# Shaping a nanobody against a DUF5678 domain

How do you bind a patch where acidic side chains, hydrophobic groups and exposed backbone sit side by side? Covering a greasy surface releases water favorably, but covering a carboxylate or a backbone amide costs energy unless the binder replaces the lost hydrogen bonds. That is the problem posed by this site on a DUF5678 domain-containing protein from Chloroflexota.

Target sequence: MPATLDENIAAYEKMKAYLEAEHFGKWALFYDEEFIDSYDEFEDAGYEAIKRFGLGPYHIRQVGVKRVIRLPFVVE

Starting nanobody (VHH): EVQLVESGGGLVQTGDSLRLSCAASGSTYPIEFMAWFRQAPGKQRELVARVYGGSPPKYADFAKVRFTISRDTAKQTVYLQMSSLRPEDTAVYYCAVIDGSVGYWGQGTQVTVSS

Folding the sequences together gives this model.
């Protein structure tokens, strides 16, 4: 059974220093607790994730870049 | 679990237009990544266009003049307006979304453009 989304997020956090040193600004793809690859564009990471792993779960994150996340319960 | 319903495909003639729709249901959060891919017989599946967050849409080179992606965020629906269709646009068109870093594909809708 593949790792959960939370397990893939934890795998990213364990590699964060390496990823920030070697893959800063790129889109990292994690599946089954493994770093699969990094990509210049989000859609490339998304394409590969969907192509290889279908429904997932997987984790795709831009390395080192902060993003504003909108949640349903956050007042806008 | 997100469910995707695609519609709008069909058989058309060269020069015609079509509008594809993909409605996402089952998510309680706004879906940030919504995209159209296509796969012609014997070819790899390729990105046509995508919307991601509030960023401008991104298009594959073949699509950026003739195709327009748009989104109705309230309906969680993404559209692909295709104009000046050519036989080379014949493919199964797939909607894809990423929700919480989990990807979902639609079943695809066939677009066939006759010469």
């Amino acid at each position: 059974m593949p790792a959960t989304l939370d397990e893939n997020i934890a795998a990213y956090e364990k590699m964060k220093a390496y990823l920030e040193a070697e893959h800063f600004g790129k889109w990292a793809l994690f599946y089954d607790e493994e770093f699969i690859d990094s990509y210049d564009e989000f859609e490339d990471a998304g394409y590969e994730a969907i192509k290889r792993f279908g429904l997932g779960p997987y984790h795709i994150r831009q390395v080192g870049v902060k993003r504003v996340i909108r949640l349903p319960f956050v007042v806008e | 679990e997100v469910q995707l319903v695609e519609s709008g495909g069909g058989l058309v003639q060269t020069g015609d237009s079509l509008r594809l729709s993909c409605a996402a249901s089952g998510s309680t959060y706004p879906i940030e990544f919504m995209a159209w891919f296509r796969q012609a017989p014997g070819k790899q599946r390729e990105l046509v266009a995508r919307v991601y967050g509030g960023s401008p849409p991104k298009y594959a080179d073949f699509a950026k003049v003739r195709f327009t992606i748009s989104r109705d965020t309230a309906k969680q629906t993404v559209y692909l307006q295709m104009s000046s269709l050519r036989p080379e646009d014949t493919a199964v068109y797939y909607c894809a979304v990423i929700d919480g870093s989990v990807g979902y594909w639609g079943q695809g809708t066939q677009v066939t453009v006759s010469s």

Nothing here was measured at the bench: both the structures and the outcomes come from computational prediction. Residues are numbered sequentially along each chain, not by an antibody scheme. Substitutions are always in the binder, and each round is made from, and compared with, the best design so far.

## 1. Y29L + S101Q + G103F

Binder Tyr29 lies in CDR1, while Ser101 and Gly103 lie in CDR3. The starting design has no reliable placement on the target, so none has assignable contacts.

The combination is predicted to impair binding. The variant cannot be placed with confidence either, leaving no structural explanation, and the starting design stays.

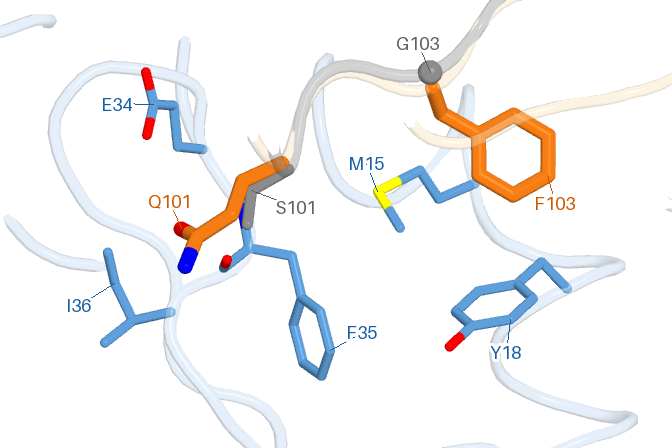
S101Q and G103F near target Met15, Tyr18, Glu34, Phe35 and Ile36, with the old binder laid onto the new pose (old side chains gray, new ones orange, target residues blue). In every panel, a dashed line is a polar contact in that particular model; the text counts only contacts that most of the models share.

## 2. Y29W + I98T + V102Y

Again there are no dependable contacts to start from, either for binder Tyr29 or for Ile98 and Val102 in CDR3.

Predicted binding is improved, and this becomes the best design so far. A defined pose appears, in which Thr98 rests against target Gly46 and Ile50 and hydrogen-bonds to target Tyr58. Tyr102 lies against target Pro57, and its backbone also bonds to target Tyr58. Trp29 makes no consistent contact. Threonine plausibly suits this spot because it offers a methyl for packing alongside a hydroxyl, though this round cannot apportion credit.

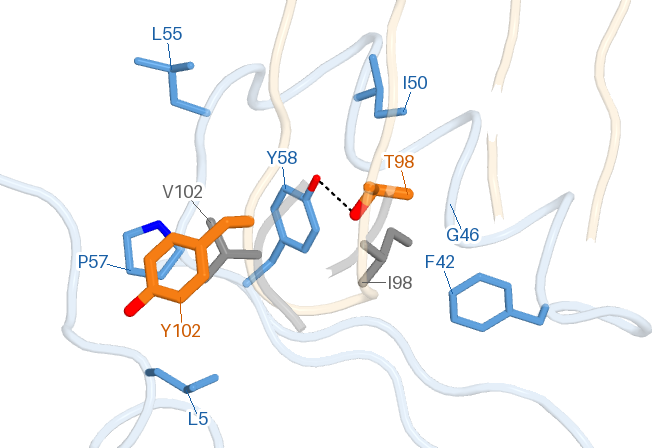
I98T and V102Y with target residues including Gly46, Ile50, Pro57 and Tyr58.

## 3. G100M

Binder Gly100, in CDR3, forms a main-chain hydrogen bond with the backbone of Ile60, on a target strand.

Methionine is predicted to improve binding greatly and is carried forward. The backbone bond survives, and the new side chain nestles against target Phe42, Ile60 and Phe73, although binder Phe33 loses contact with target Ile50. A flexible, nonpolar chain probably covers hydrophobic surface that glycine left bare.

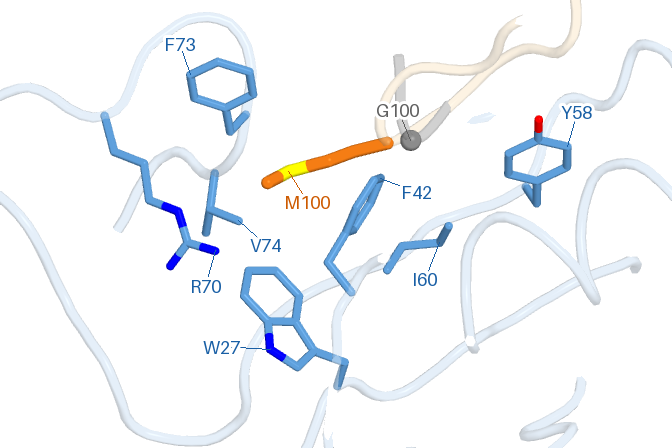
G100M with target residues including Trp27, Phe42, Ile60 and Phe73.

## 4. R50N + S101G

Binder Arg50, in CDR2, forms a salt bridge with target Asp44, hydrogen-bonds to the backbone of Glu43 and leans on Tyr47. Binder Ser101 touches target Leu5 and pairs backbone to backbone with target Tyr58.

Predicted binding is sharply reduced, so the pair is dropped. No reliable pose remains. Asparagine lacks arginine's charge and reach, and glycine may loosen CDR3; either could be responsible.

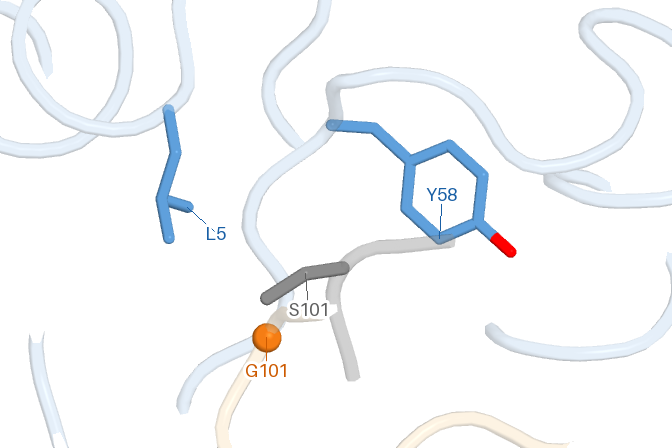
S101G with target Leu5 and Tyr58.

## 5. D99E

Binder Asp99, in CDR3, only grazes target Phe42, Tyr58 and Ile60.

Adding one methylene is predicted to impair binding severely, and Asp99 stays. The model no longer settles on a pose, which such faint contacts do not explain. One possibility is that the short carboxylate helps hold the loop in shape.

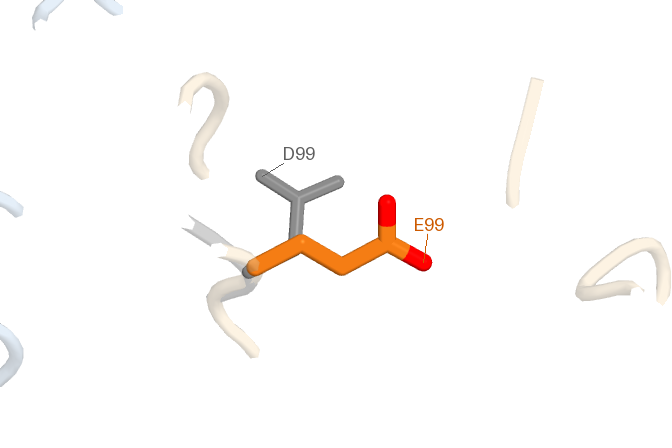
D99E, with no target residue close enough to be drawn.

## 6. T28D + W29S + M100G

In CDR1, binder Thr28 has no consistent partner, while Trp29 now touches target Pro72. Binder Met100 lies against target Phe42, Ile60 and Phe73.

Predicted binding is much reduced, and the set is discarded. Asp28 and Ser29 make no lasting contact. Gly100 keeps the backbone bond to target Ile60 but gives up the side-chain packing, while binder Phe33 regains target Ile50. Given round 3, losing methionine is a likely cause, though the CDR1 changes may contribute.

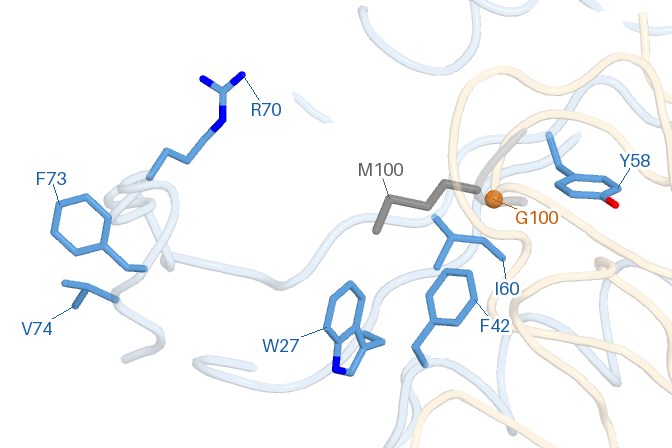
M100G with target residues including Trp27, Phe42, Ile60 and Phe73.

## 7. Y52W + K58N + D99S

In CDR2, binder Tyr52 sits against target Phe42 and Glu43, and binder Lys58 makes salt bridges with target Glu43 and Asp44. Binder Asp99 remains at the fringe of the interface.

Together these are predicted to impair binding heavily and are not kept. The placement becomes uncertain. Removing a positive charge beside the acidic residues is a reasonable suspect, but so are the larger ring and the loss of Asp99.

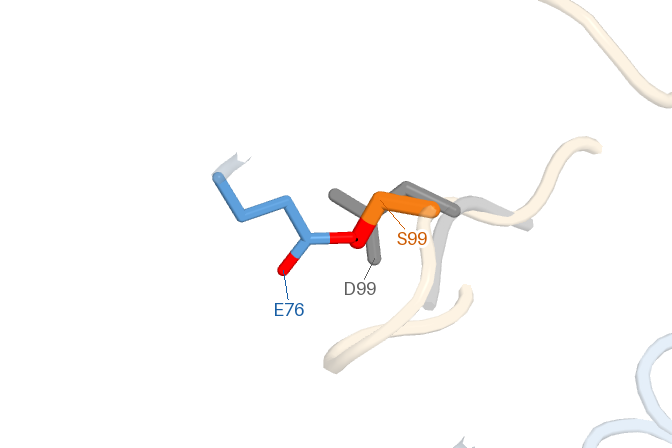
D99S with target Glu76.

## 8. S55R + V97T

Binder Ser55, in CDR2, makes only glancing contact with target Glu43. Val97, in CDR3, similarly brushes target Ile50.

Predicted binding is improved, and both substitutions join the best design so far. Arg55 forms salt bridges with target Glu41 and Glu43, while Thr97 stays marginal. Elsewhere, binder Thr98 gains target Phe42, Phe33 trades target Gly46 for Ile50, and Ala96 loses target Ile50. A long cationic side chain reaching the acidic cluster is an appealing explanation, but neither substitution is tested alone.

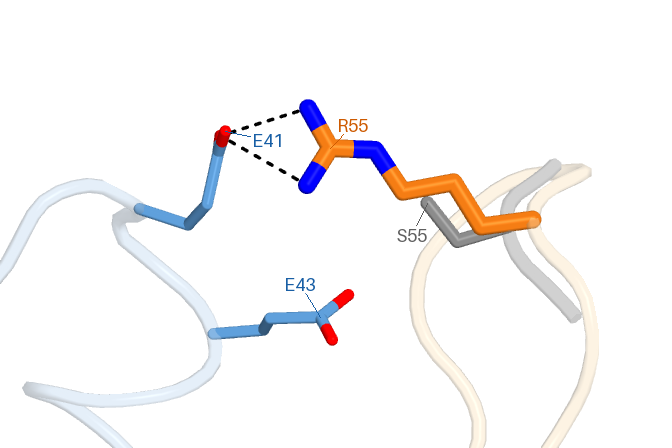
S55R with target Glu41 and Glu43.

## 9. G103I

Binder Gly103 engages a target loop through its main chain, hydrogen-bonding to the backbone of Leu55 and to Tyr58.

Isoleucine is predicted to impair binding drastically, so glycine stays. The variant has no dependable pose. The backbone probably has to approach so closely here that a side chain cannot fit, or it adopts angles that favor glycine.

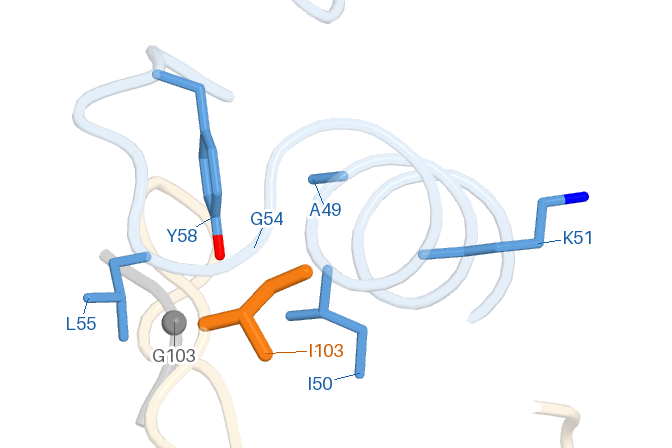
G103I laid onto the earlier design's pose, with target residues including Ile50, Gly54, Leu55 and Tyr58.

## 10. G103R

The same binder glycine, with its backbone bonds to target Leu55 and Tyr58, now becomes arginine.

Predicted binding is again far weaker, and the substitution is dropped. The pose is lost here too. Since a flexible, charged residue fares like a branched, nonpolar one, space or backbone geometry seems to matter more than polarity.

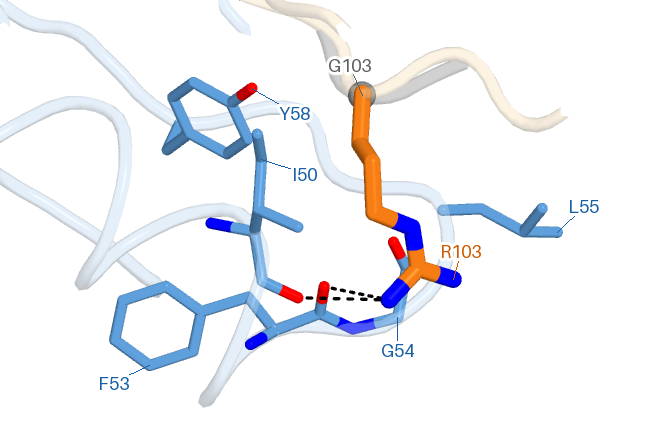
G103R with target Ile50, Phe53, Gly54, Leu55 and Tyr58.

## 11. F33Y

Binder Phe33, in CDR1, lies along a target helix, touching Glu43, Tyr47 and Ile50.

The added hydroxyl is predicted to impair binding substantially, and phenylalanine is retained. Tyr33 touches the same residues, but binder Thr98 loses target Phe42. The contacts only partly account for so large an effect; burying a polar group without a good partner may be the cost.

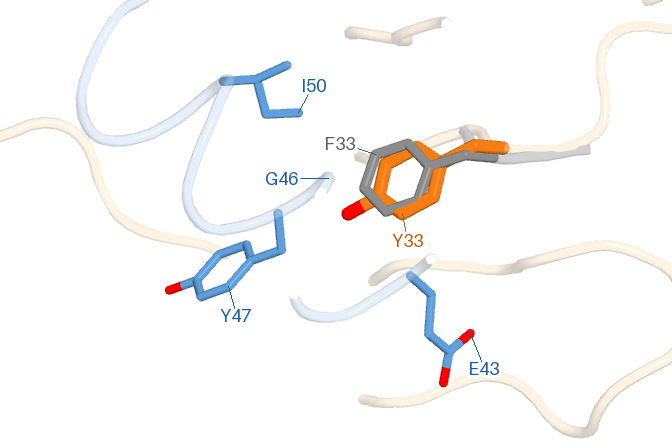
F33Y with target Glu43, Gly46, Tyr47 and Ile50.

## 12. F33E + S101R

Binder Phe33 covers target Glu43, Tyr47 and Ile50, while Ser101 touches target Leu5 and bonds to the backbone of Tyr58.

Predicted binding falls steeply, and neither change is kept. No convincing pose emerges. Glutamate replaces a nonpolar ring with a negative charge near target Glu43, which looks unfavorable, and arginine may also crowd CDR3.

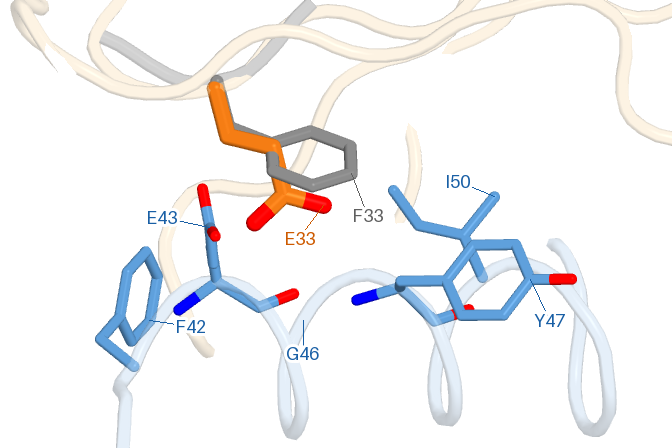
F33E with target Phe42, Glu43, Gly46, Tyr47 and Ile50.

## 13. Y102V

Binder Tyr102 rests on target Pro57 and bonds through its backbone to target Tyr58.

Restoring the original valine is predicted to impair binding strongly, so tyrosine stays. Val102 preserves both interactions, although binder Thr98 loses target Phe42. Aromatic rings stack well on proline, and valine probably covers it less fully. This isolates a benefit of Tyr102, at least in the present background.

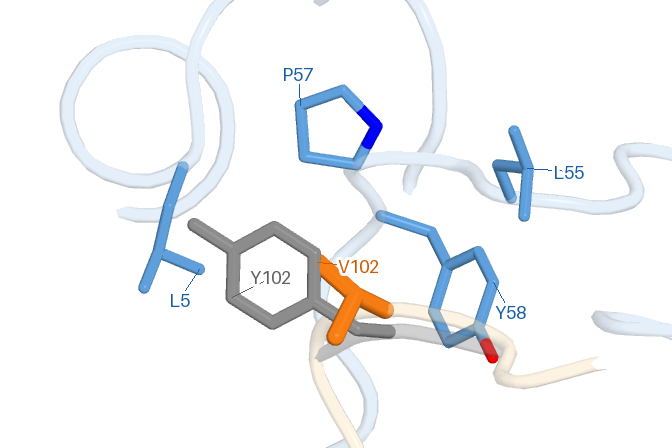
Y102V with target Leu5, Leu55, Pro57 and Tyr58.

## 14. Y52R + R55L + G103Y

Binder Tyr52 contacts target Phe42 and Glu43, Arg55 pairs with target Glu41 and Glu43, and Gly103 bonds to target Leu55 and Tyr58.

Predicted binding is greatly reduced, and the set is rejected. The binder has no settled position. Replacing Gly103 could suffice, judging by rounds 9 and 10, so little can be concluded about moving the CDR2 arginine.

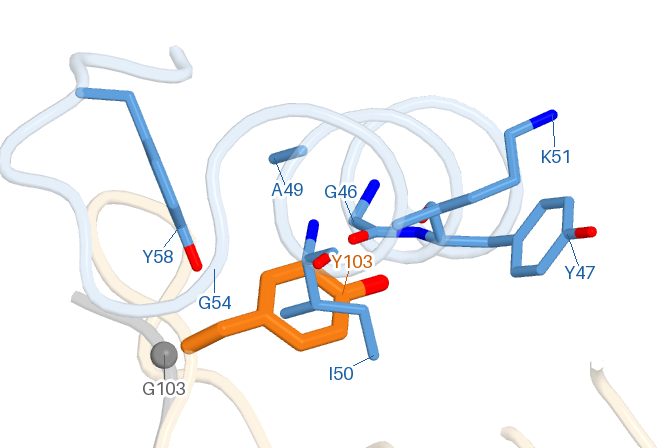
G103Y laid onto the earlier design's pose, with target residues including Ile50, Gly54 and Tyr58.

## 15. D99F + G103Y

Binder Asp99 skims target Phe42, Tyr58 and Ile60, and Gly103 makes its backbone bonds to target Leu55 and Tyr58.

The two aromatics are predicted to impair binding severely and are discarded. The pose is again unresolved. Both positions have proved sensitive to single substitutions, so either change could disturb CDR3.

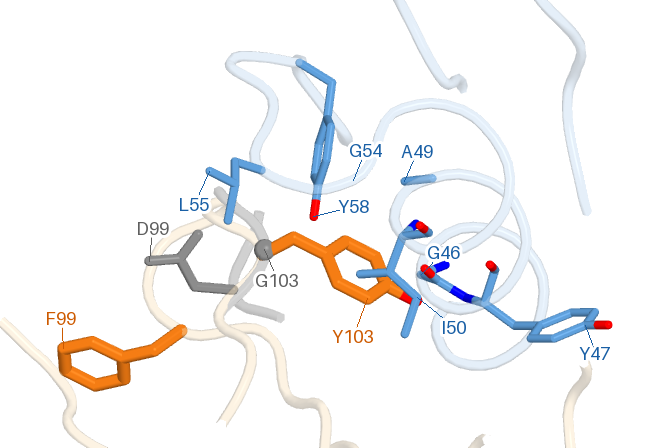
G103Y and D99F laid onto the earlier design's pose, with target residues including Ile50, Leu55 and Tyr58.

## 16. R50K + T97F + Y102F

Binder Arg50 now forms salt bridges with target Glu43 and Asp44, besides bonding to the Glu43 backbone and touching Tyr47. Binder Thr97 brushes target Ile50, and Tyr102 engages target Pro57 and Tyr58.

Predicted binding is much reduced, so the best design so far stands. The pose shifts: binder Phe33 gains target Phe42, and Thr98 loses target Gly46. Phe97 and Phe102 keep their predecessors' contacts. Lys50 retains the bridge to target Asp44, but merely touches Glu43 and leaves Tyr47. This suggests that arginine's flat guanidinium supplies more than charge, although the other substitutions may share the blame.

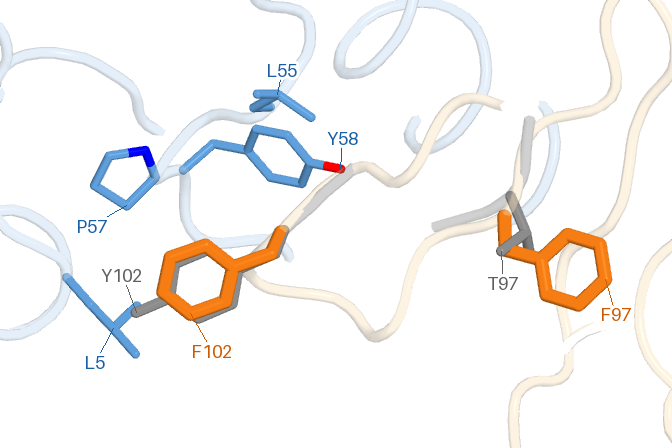
Y102F and T97F with target Leu5, Leu55, Pro57 and Tyr58.

## 17. P30F + R55Y + G103M

Binder Pro30, in CDR1, has no regular target partner. Arg55 bridges to target Glu41 and Glu43, and Gly103 bonds to target Leu55 and Tyr58.

This combination is predicted to impair binding badly and is dropped. No trustworthy pose remains. A side chain at binder position 103 is again the likely obstacle, perhaps compounded by the lost positive charge.

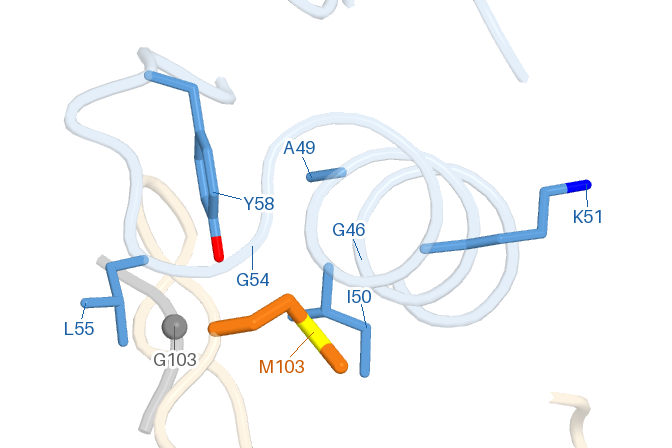
G103M laid onto the earlier design's pose, with target residues including Ile50, Gly54, Leu55 and Tyr58.

## 18. R50H + K58Y + S101L

Binder Arg50 and Lys58 both form salt bridges with target Glu43 and Asp44, and Arg50 also touches target Tyr47. Binder Ser101 contacts target Leu5 and the backbone of target Tyr58.

Predicted binding is far weaker, and the substitutions are not adopted. The model cannot place the variant reliably. Histidine and tyrosine are mostly uncharged at neutral pH, so the acidic cluster probably loses its partners; the effect of leucine cannot be separated out.

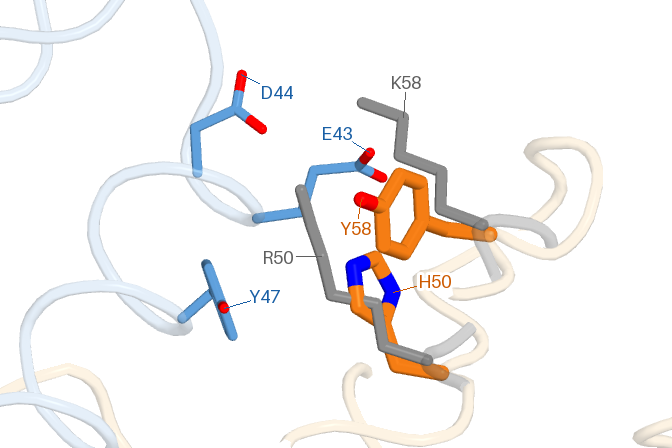
R50H and K58Y laid onto the earlier design's pose, with target Glu43, Asp44 and Tyr47.

## What this target wants from a binder

The best design overall comes from round 8 and carries Y29W + S55R + V97T + I98T + G100M + V102Y. It has a confidently modelled interface, and its predicted binding is far better than that of the start.

Final sequence: EVQLVESGGGLVQTGDSLRLSCAASGSTWPIEFMAWFRQAPGKQRELVARVYGGRPPKYADFAKVRFTISRDTAKQTVYLQMSSLRPEDTAVYYCATTDMSYGYWGQGTQVTVSS

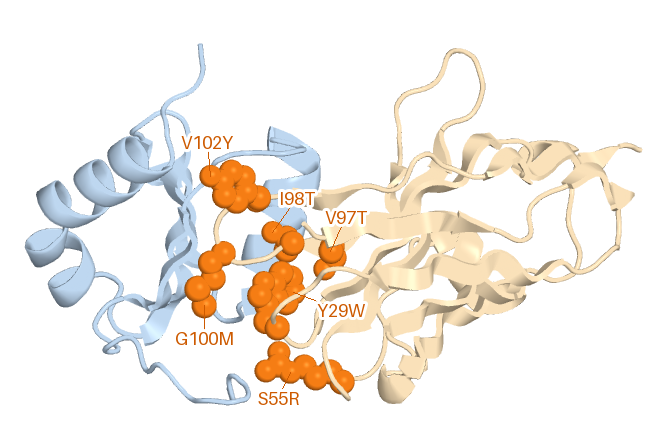
The whole final complex, with the target pale blue, the binder pale orange and the side chains that differ from the start as orange spheres.

The predictions favor long, positive side chains facing target Glu41, Glu43 and Asp44. Binder Arg50, Arg55 and Lys58 fill that role, though each was changed only in combination with other positions. Beside them, binder Tyr52 covers target Phe42 and Glu43.

Target Tyr47 and Ile50 call for nonpolar cover, supplied by binder Phe33 and the framework residues Phe37, Leu47 and Trp105.

In CDR3, the predictions favor backbone hydrogen bonds from binder residues 100 to 103 to target Ile60, Tyr58 and Leu55, supported by well-fitted side chains. These are a small, partly polar Thr98 against the target helix, a hydrophobic Met100 that ends up on target Trp27 and Ile60, Ser101 beside target Leu5, and an aromatic Tyr102 on target Pro57.

They argue against any side chain at binder position 103, polar groups at 33, shrinking 100 or 102, and removing positive charge from CDR2. They also favor leaving Asp99 alone, even though it hardly meets the target.